The target is a PIN domain protein from Actinomycetes.

Target sequence: MTQLPLFDTSALLAFIYEEPGADHVEQHLSDGGMISAVNWSELGQKILHQNLGWANISQQLKAVGLIVQPVTEEDAEVAALLWEAGDGLSIADRLCLSMGQRLGVPIITADKAWAKFPGVTVIR

Starting binder sequence: SMQPEEFLEFLKENEGFINEHIDYLRKNDPEGERIFRGLLESGMEAYRKIKKVEEGSPKWKRLVIEMRLAAIAIMFFMKAFKAIKAELAKQ

Folding the sequences together gives this model.
Amino acid sequence: MTQLPLFDTSALLAFIYEEPGADHVEQHLSDGGMISAVNWSELGQKILHQNLGWANISQQLKAVGLIVQPVTEEDAEVAALLWEAGDGLSIADRLCLSMGQRLGVPIITADKAWAKFPGVTVIR
Amino acid sequence: SMQPEEFLEFLKENEGFINEHIDYLRKNDPEGERIFRGLLESGMEAYRKIKKVEEGSPKWKRLVIEMRLAAIAIMFFMKAFKAIKAELAKQ
């Protein structure tokens, strides 16, 4: 069975704003994908701040097959273990990495700093 | 990426297939019909608003994003329907 990838917020923003790598995100989305509820909230906040129609955009993303995944206690525990002072990773970043590890799926991001983590594809 | 003038052409060129898809969804997946009609309506609404604003303005650019996302979702639905039709033709 084909595994659905896990997107972080930066990948979806690249797609929405047609930044470099947007076509790769679109290809993955047309086959379906996942996003953590925390990254979903972060995406919504950024879209609302730009005065884009969040209700329409969220519906459109779900219509192309994006599935919002709940964050679990196990994700939170692994995210705590990933914390390092000064590494620049937010709690949302660490929860995304934790969820990808738990689900055993590839992570798609636009953030080059994530290239060092196993199972991560950087779209730029 | 799809430009505003291409969106209307896309819908016109695919009108027959879109109508057939709506008929299929109405009979087999009423929730899917609601979603698909909503995508068509939101894409057209964005398109009509685009025509009322200065090209290249911040508002214009935001509306183009909304229209483009609607178009992509519409194409996803149509791709799925094409696959369904191909499978039914084998039976």

All structures and binding changes here are predicted by computation, and none is measured.

The binder's Leu69, in helix 3, rests against the target's Phe15, Ile57 and Gln60. What happens to binding if we go with L69S?

Result: Predicted binding gets weaker, and the starting design remains the incumbent. The candidate cannot be placed on the target with confidence. Small, polar serine probably fails to cover the largely hydrophobic patch that leucine occupies.

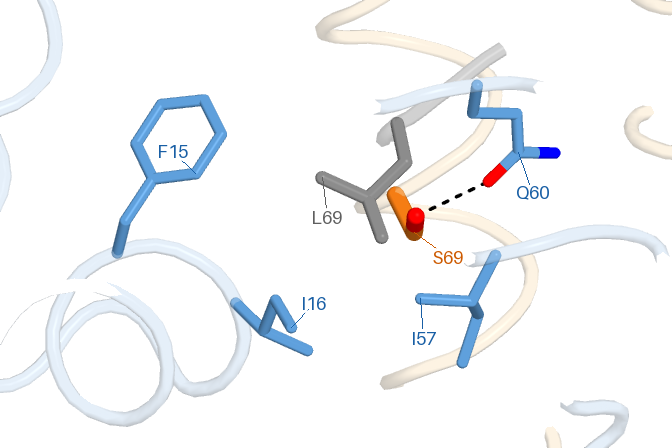
L69S with the target's Phe15, Ile16, Ile57 and Gln60; close-ups show the old side chain in gray, the new one in orange and target residues in blue. Here and below, any dashes link polar atoms that lie close in one sampled model; the text follows the consensus of the predictions, so the two can differ.

The binder's Lys49 has no lasting target contact, while its Ile65 leans on the target's Tyr17. How does a candidate with K49E and I65K fare against the incumbent?

Result: It is predicted to fare worse and is dropped. No reliable bound arrangement emerges. A charge at the hydrophobic position 65 is a plausible cause, but the two swaps are not tested separately.

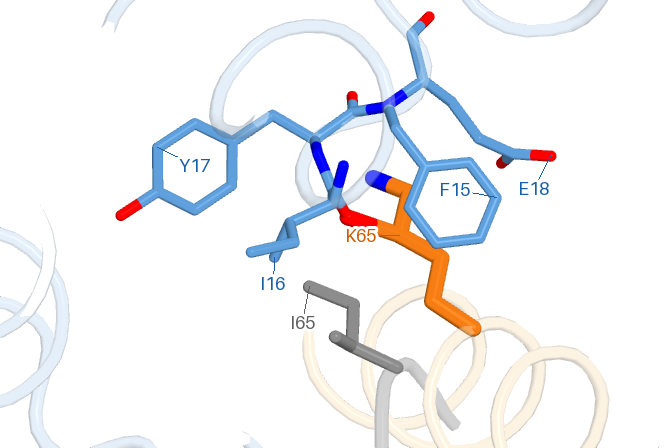
I65K with the target's Phe15, Ile16, Tyr17 and Glu18.

The binder's Ala70 just grazes the target's Gln60. Should A70H be avoided?

Result: Yes, modelled binding drops, so alanine stays. Histidine may be too bulky here, though the complex is too uncertain to show its contacts.

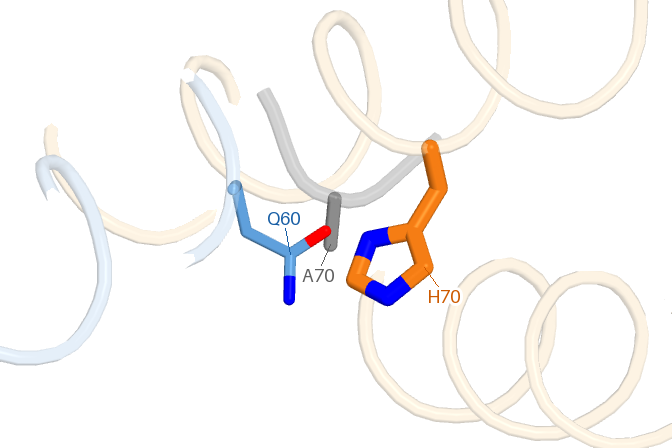
A70H beside the target's Gln60.

The binder's Ala80, farther along helix 3, makes no consistent contact with the target. Will the target be bound less tightly after A80R?

Result: No, it is predicted to be bound more tightly, and this candidate becomes the incumbent. Arg80 forms a hydrogen bond to the backbone of the target's Ala63. Its long side chain likely carries hydrogen-bond donors across a gap that alanine cannot span.

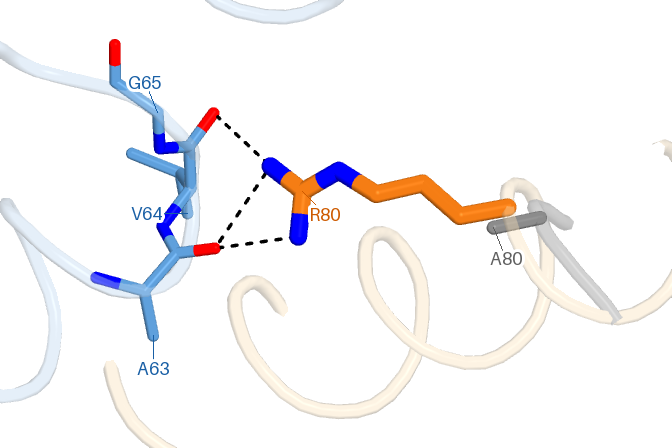
A80R with the target's Ala63, Val64 and Gly65.

The binder's Phe76 lies against the target's Leu29, Ser30 and Val64. What does F76I do to binding?

Result: Computed binding improves, and the swap is kept. Ile76 still meets Ser30 and Val64. Elsewhere, the binder's Ile35 and Ile72 pick up contacts with the target's Ala63 and Glu26, respectively, and its Ser42 hydrogen-bonds to the target's Gln60. A smaller hydrophobic side chain may let the helices settle closer to the target.

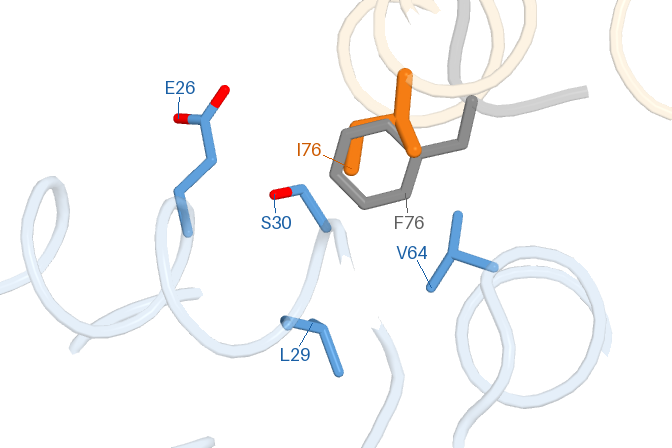
F76I with the target's Glu26, Leu29, Ser30 and Val64.

The binder's Ala46, in helix 2, has no regular partner on the target. How does the A46L candidate compare with the incumbent?

Result: It fares better in the prediction and takes over. Leu46 only brushes the target's Asn56 and Gln60, but the binder's Glu66 gains hydrogen bonds to both. The binder's Leu69 trades the target's Ile16 for Gln60, and its Ser42 loses the bond to Gln60. Leucine may help indirectly, by filling space at the edge of the interface and steadying its neighbors.

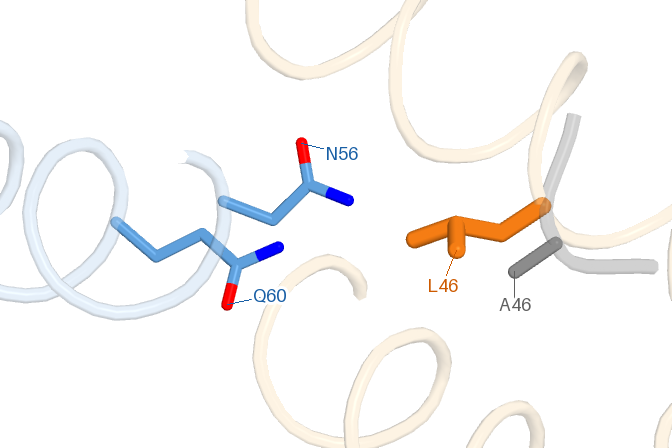
A46L near the target's Asn56 and Gln60.

The binder's Ala73 lightly touches the target's Gln60 and Val64. Its Arg80 now rests on Val64 and hydrogen-bonds to the target backbone at Ser30 and Val64. Should the combination of A73G and R80A be avoided?

Result: Yes, predicted binding drops sharply, and neither swap is kept. Gly73 grazes only Val64, Ala80 loses hold of the target, and the binder's Phe77 leaves the target's Ala63. Losing arginine probably hurts, given its earlier benefit, and glycine may loosen the helix, but their shares of this drop are unknown.

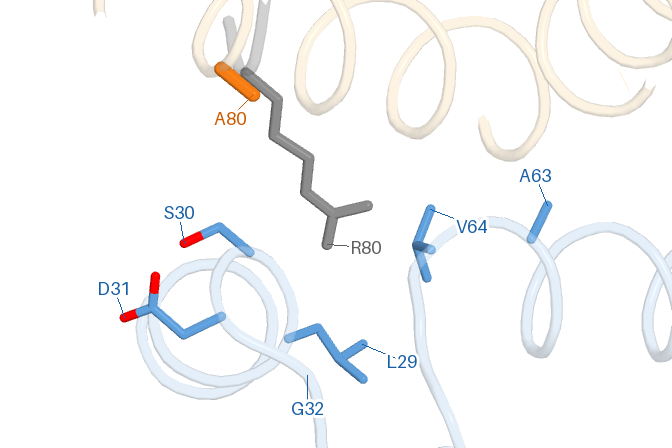
R80A with the target's Leu29, Ser30, Asp31, Gly32, Ala63 and Val64.

The binder's Leu39, in helix 2, sits against the target's Gln60 and Ala63. Will the target be held less tightly after L39K?

Result: Yes, far less tightly according to the prediction, so Leu39 stays. The candidate finds no dependable position on the target. Lysine likely puts a charge where close nonpolar packing is needed.

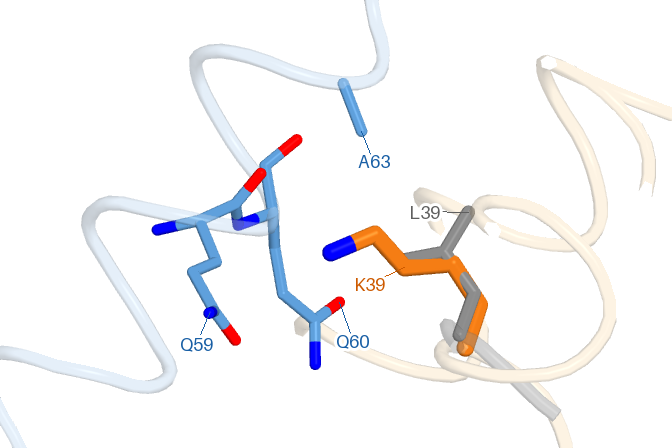
L39K with the target's Gln59, Gln60 and Ala63.

The binder's Ile65 currently contacts the target's Tyr17 and Leu52. What happens if we go with I65E?

Result: Modelled binding gets much weaker, and the incumbent stands. Glu65 keeps Leu52 but loses Tyr17. The binder's Arg68 and Leu69 gain contacts with the target's Ile16, and Leu69 leaves the target's Gln60. The likely cost is partly burying a carboxylate against a hydrophobic surface, near the target's acidic Glu18.

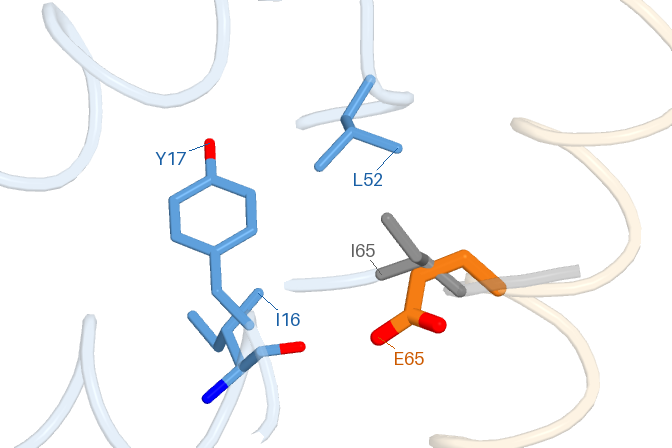
I65E with the target's Ile16, Tyr17 and Leu52.

The binder's Glu66 hydrogen-bonds to the target's Asn56 and Gly53 backbone, touches Ile57, and bonds to Gln60 through its own backbone. The binder's Ala70 skims that same Gln60. How does a candidate with E66Q and A70H fare?

Result: It is predicted to fare far worse and is set aside. Gln66 keeps the Asn56 and Gln60 bonds but exchanges Gly53 and Ile57 for the target's Leu52, which the binder's Ile65 no longer touches. His70 presses against Asn56 and Gln60 and hydrogen-bonds to the latter. These new contacts apparently do not offset crowding or the lost glutamate interactions. Since A70H alone is unfavorable in the starting design, the drop cannot be pinned on E66Q.

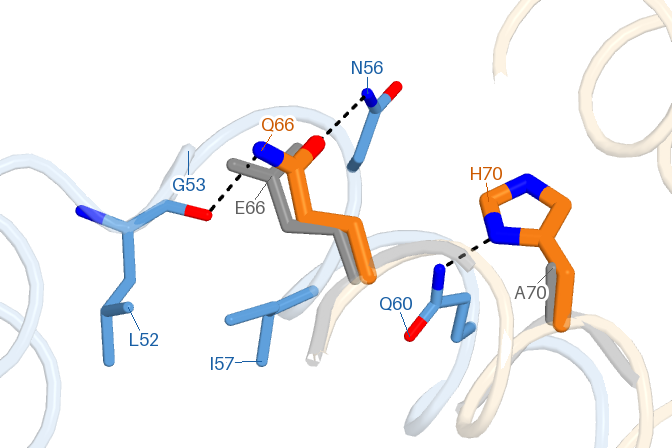
E66Q and A70H with the target's Leu52, Gly53, Asn56, Ile57 and Gln60.

The binder's Ile35 and Phe77 both lie against the target's Ala63. Should the pairing of I35V and F77L be avoided?

Result: No, it boosts predicted binding, and both swaps pass into the new incumbent. Val35 retains Ala63, Leu77 lightly touches the target's Ala63 and Val64, and the binder's Ala70 settles onto the target's Gln60. Trimming bulk may allow a closer fit, though neither swap can be credited alone.

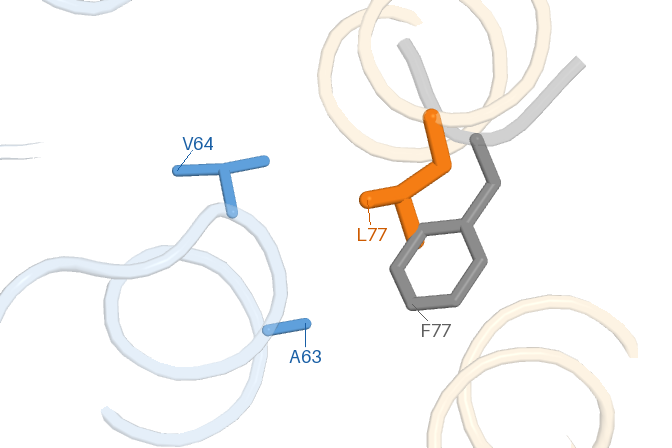
F77L beside the target's Ala63 and Val64.

The binder's Arg68 forms a salt bridge with Glu18, in a target loop. Will the target be bound less tightly after R68K?

Result: No, it is expected to be bound about as tightly, and the incumbent keeps Arg68. Lysine makes the same salt bridge, which suggests that either positively charged side chain can serve here.

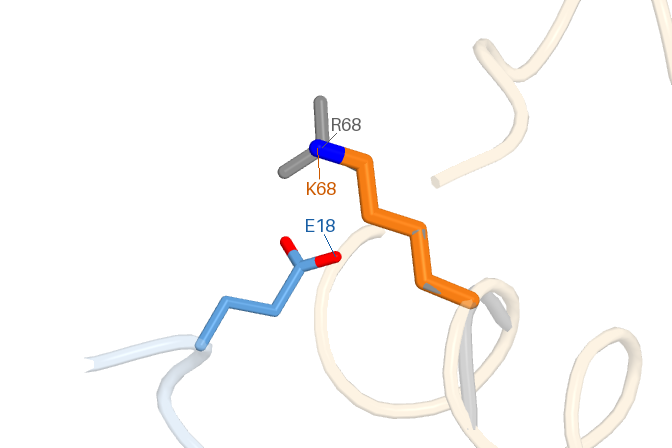
R68K beside the target's Glu18.

The binder's Ile65 still lies against the target's Tyr17 and Leu52. What happens to binding with I65V?

Result: Nothing really; computed binding is roughly unchanged, and Ile65 stays. Valine holds on to Leu52 and gives up Tyr17, just as glutamate does. The penalty for I65E therefore probably comes from its charge more than from the missing Tyr17 contact.

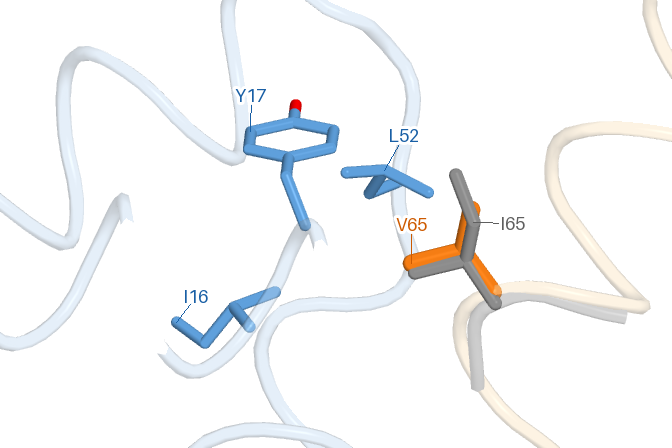
I65V with the target's Ile16, Tyr17 and Leu52.

The binder's Glu66 links to the target's Gly53, Asn56, Ile57 and Gln60. How does the E66R candidate fare against the incumbent?

Result: It fares much worse in the prediction, so Glu66 remains. Arg66 bonds to Asn56 and leans on the target's Leu52, but the other links disappear. The binder's Leu39 loses the target's Ala63, and its Leu69 and Ala70 lose Gln60, despite new contacts with the target's Ile16 and Ser30. A longer, oppositely charged side chain probably cannot reproduce glutamate's bond to the Gly53 backbone and disturbs the packing nearby.

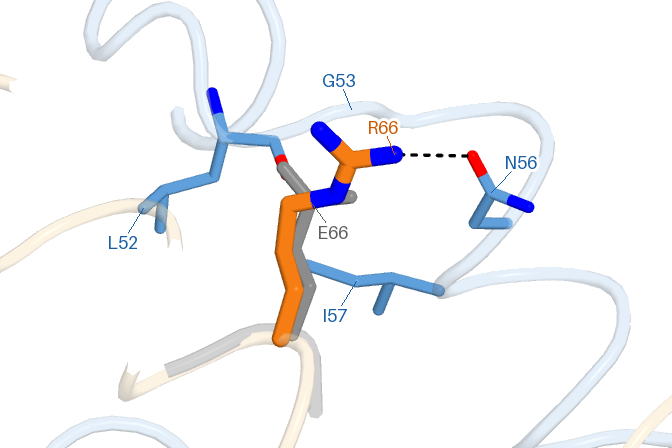
E66R with the target's Leu52, Gly53, Asn56 and Ile57.

The binder's Leu46 makes only glancing contact with the target's Asn56 and Gln60. Should L46S be avoided?

Result: Yes, modelled binding drops, and leucine is retained. Ser46 has no stable target contact. The binder's Ser42 regains its bond to Gln60, but its Glu66 and Ala70 lose their hold on that residue. With alanine and serine both behind leucine, nonpolar bulk here seems to support the neighboring contacts.

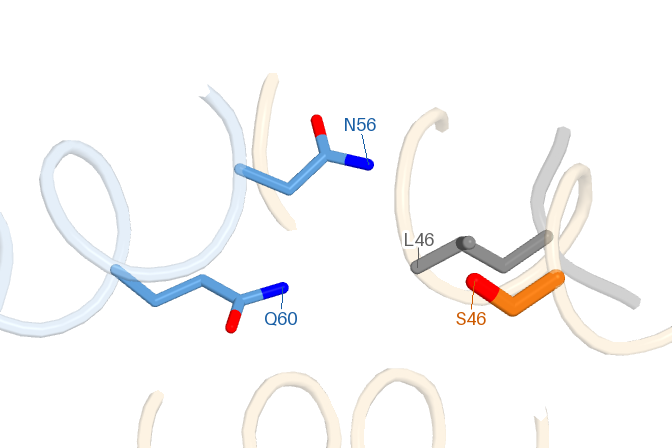
L46S near the target's Asn56 and Gln60.

The binder's Arg80 now hydrogen-bonds to the target backbone at Leu29, Ser30 and Val64 and rests against Asp31 and Val64. Will the target be held less tightly after R80Y?

Result: Yes, less tightly in the prediction, and the swap is discarded. Tyr80 keeps only the bond to Ser30. Its rigid ring and lone hydroxyl probably cannot serve a cluster of backbone carbonyls as arginine does.

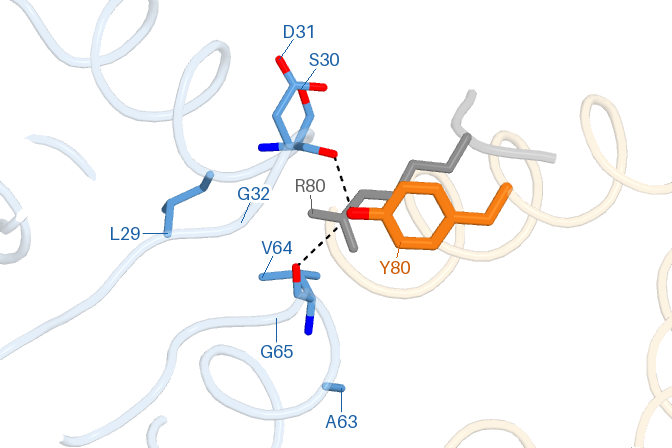
R80Y with the target's Leu29, Ser30, Asp31, Gly32, Ala63, Val64 and Gly65.

The binder's Ile76 nestles against the target's Glu26 and Val64. What happens to binding if we choose I76K?

Result: Predicted binding gets far weaker, so Ile76 stays. Lys76 still touches Val64 and hydrogen-bonds to the target backbone at Leu29, Ser30 and Val64. However, the binder's Arg80 loses its bonds to Ser30 and Val64, and its Val35 leaves the target's Ala63. Lysine appears to compete with arginine for the same carbonyls while sacrificing hydrophobic packing.

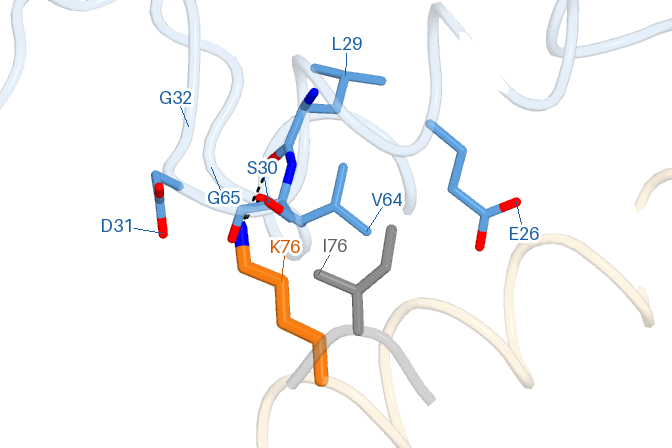
I76K with the target's Glu26, Leu29, Ser30, Asp31, Gly32, Val64 and Gly65.

The binder's Arg80 continues to engage the target's Leu29, Ser30, Asp31 and Val64. How does the R80E candidate compare with the incumbent?

Result: It is predicted to fare worse and is not adopted. Glu80 merely grazes Ser30. A carboxylate cannot donate hydrogen bonds to backbone carbonyls, and the nearby Asp31 may repel it.

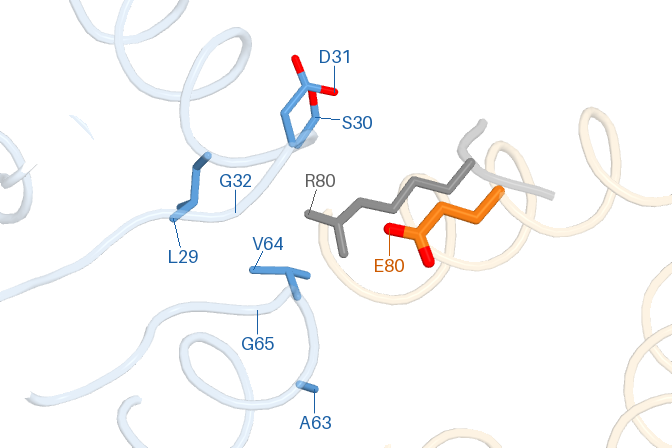
R80E with the target's Leu29, Ser30, Asp31, Gly32, Ala63, Val64 and Gly65.

The best design overall is the incumbent carrying I35V, A46L, F76I, F77L and A80R. It is predicted to bind far better than the starting design, and its interface is modelled with confidence.

Final binder sequence: SMQPEEFLEFLKENEGFINEHIDYLRKNDPEGERVFRGLLESGMELYRKIKKVEEGSPKWKRLVIEMRLAAIAIMILMKRFKAIKAELAKQ

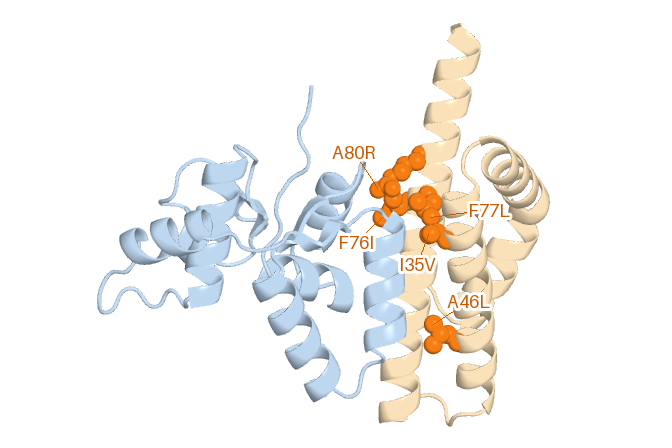
The whole final complex, with the target in pale blue, the binder in pale orange and the side chains that differ from the start as orange spheres.

What does this target want from a binder? The predictions favor a hydrophobic face on helix 3, backed by helix 2. The binder's Leu69 covers the target's Phe15, Ile57 and Gln60, with its Ile72 also on Phe15, while its Leu39 covers Gln60 and Ala63. Isoleucine or valine suits binder position 65, against the target's Leu52. Moderate size is favored near the target's Ala63 and Val64, supplied by the binder's Ile76 and by its Val35 and Leu77 as a pair. Leucine at binder position 46 does better than alanine or serine despite little direct contact.

Around that face, the predictions favor charges in specific places: glutamate at binder position 66 for the target's Gly53 backbone and Asn56, arginine or lysine at 68 for the target's Glu18, and arginine at 80 for the target backbone at Leu29, Ser30 and Val64. They disfavor lysine at binder positions 39 and 76, glutamate at 65, arginine at 66, serine at 69, histidine at 70, and alanine, tyrosine or glutamate at 80.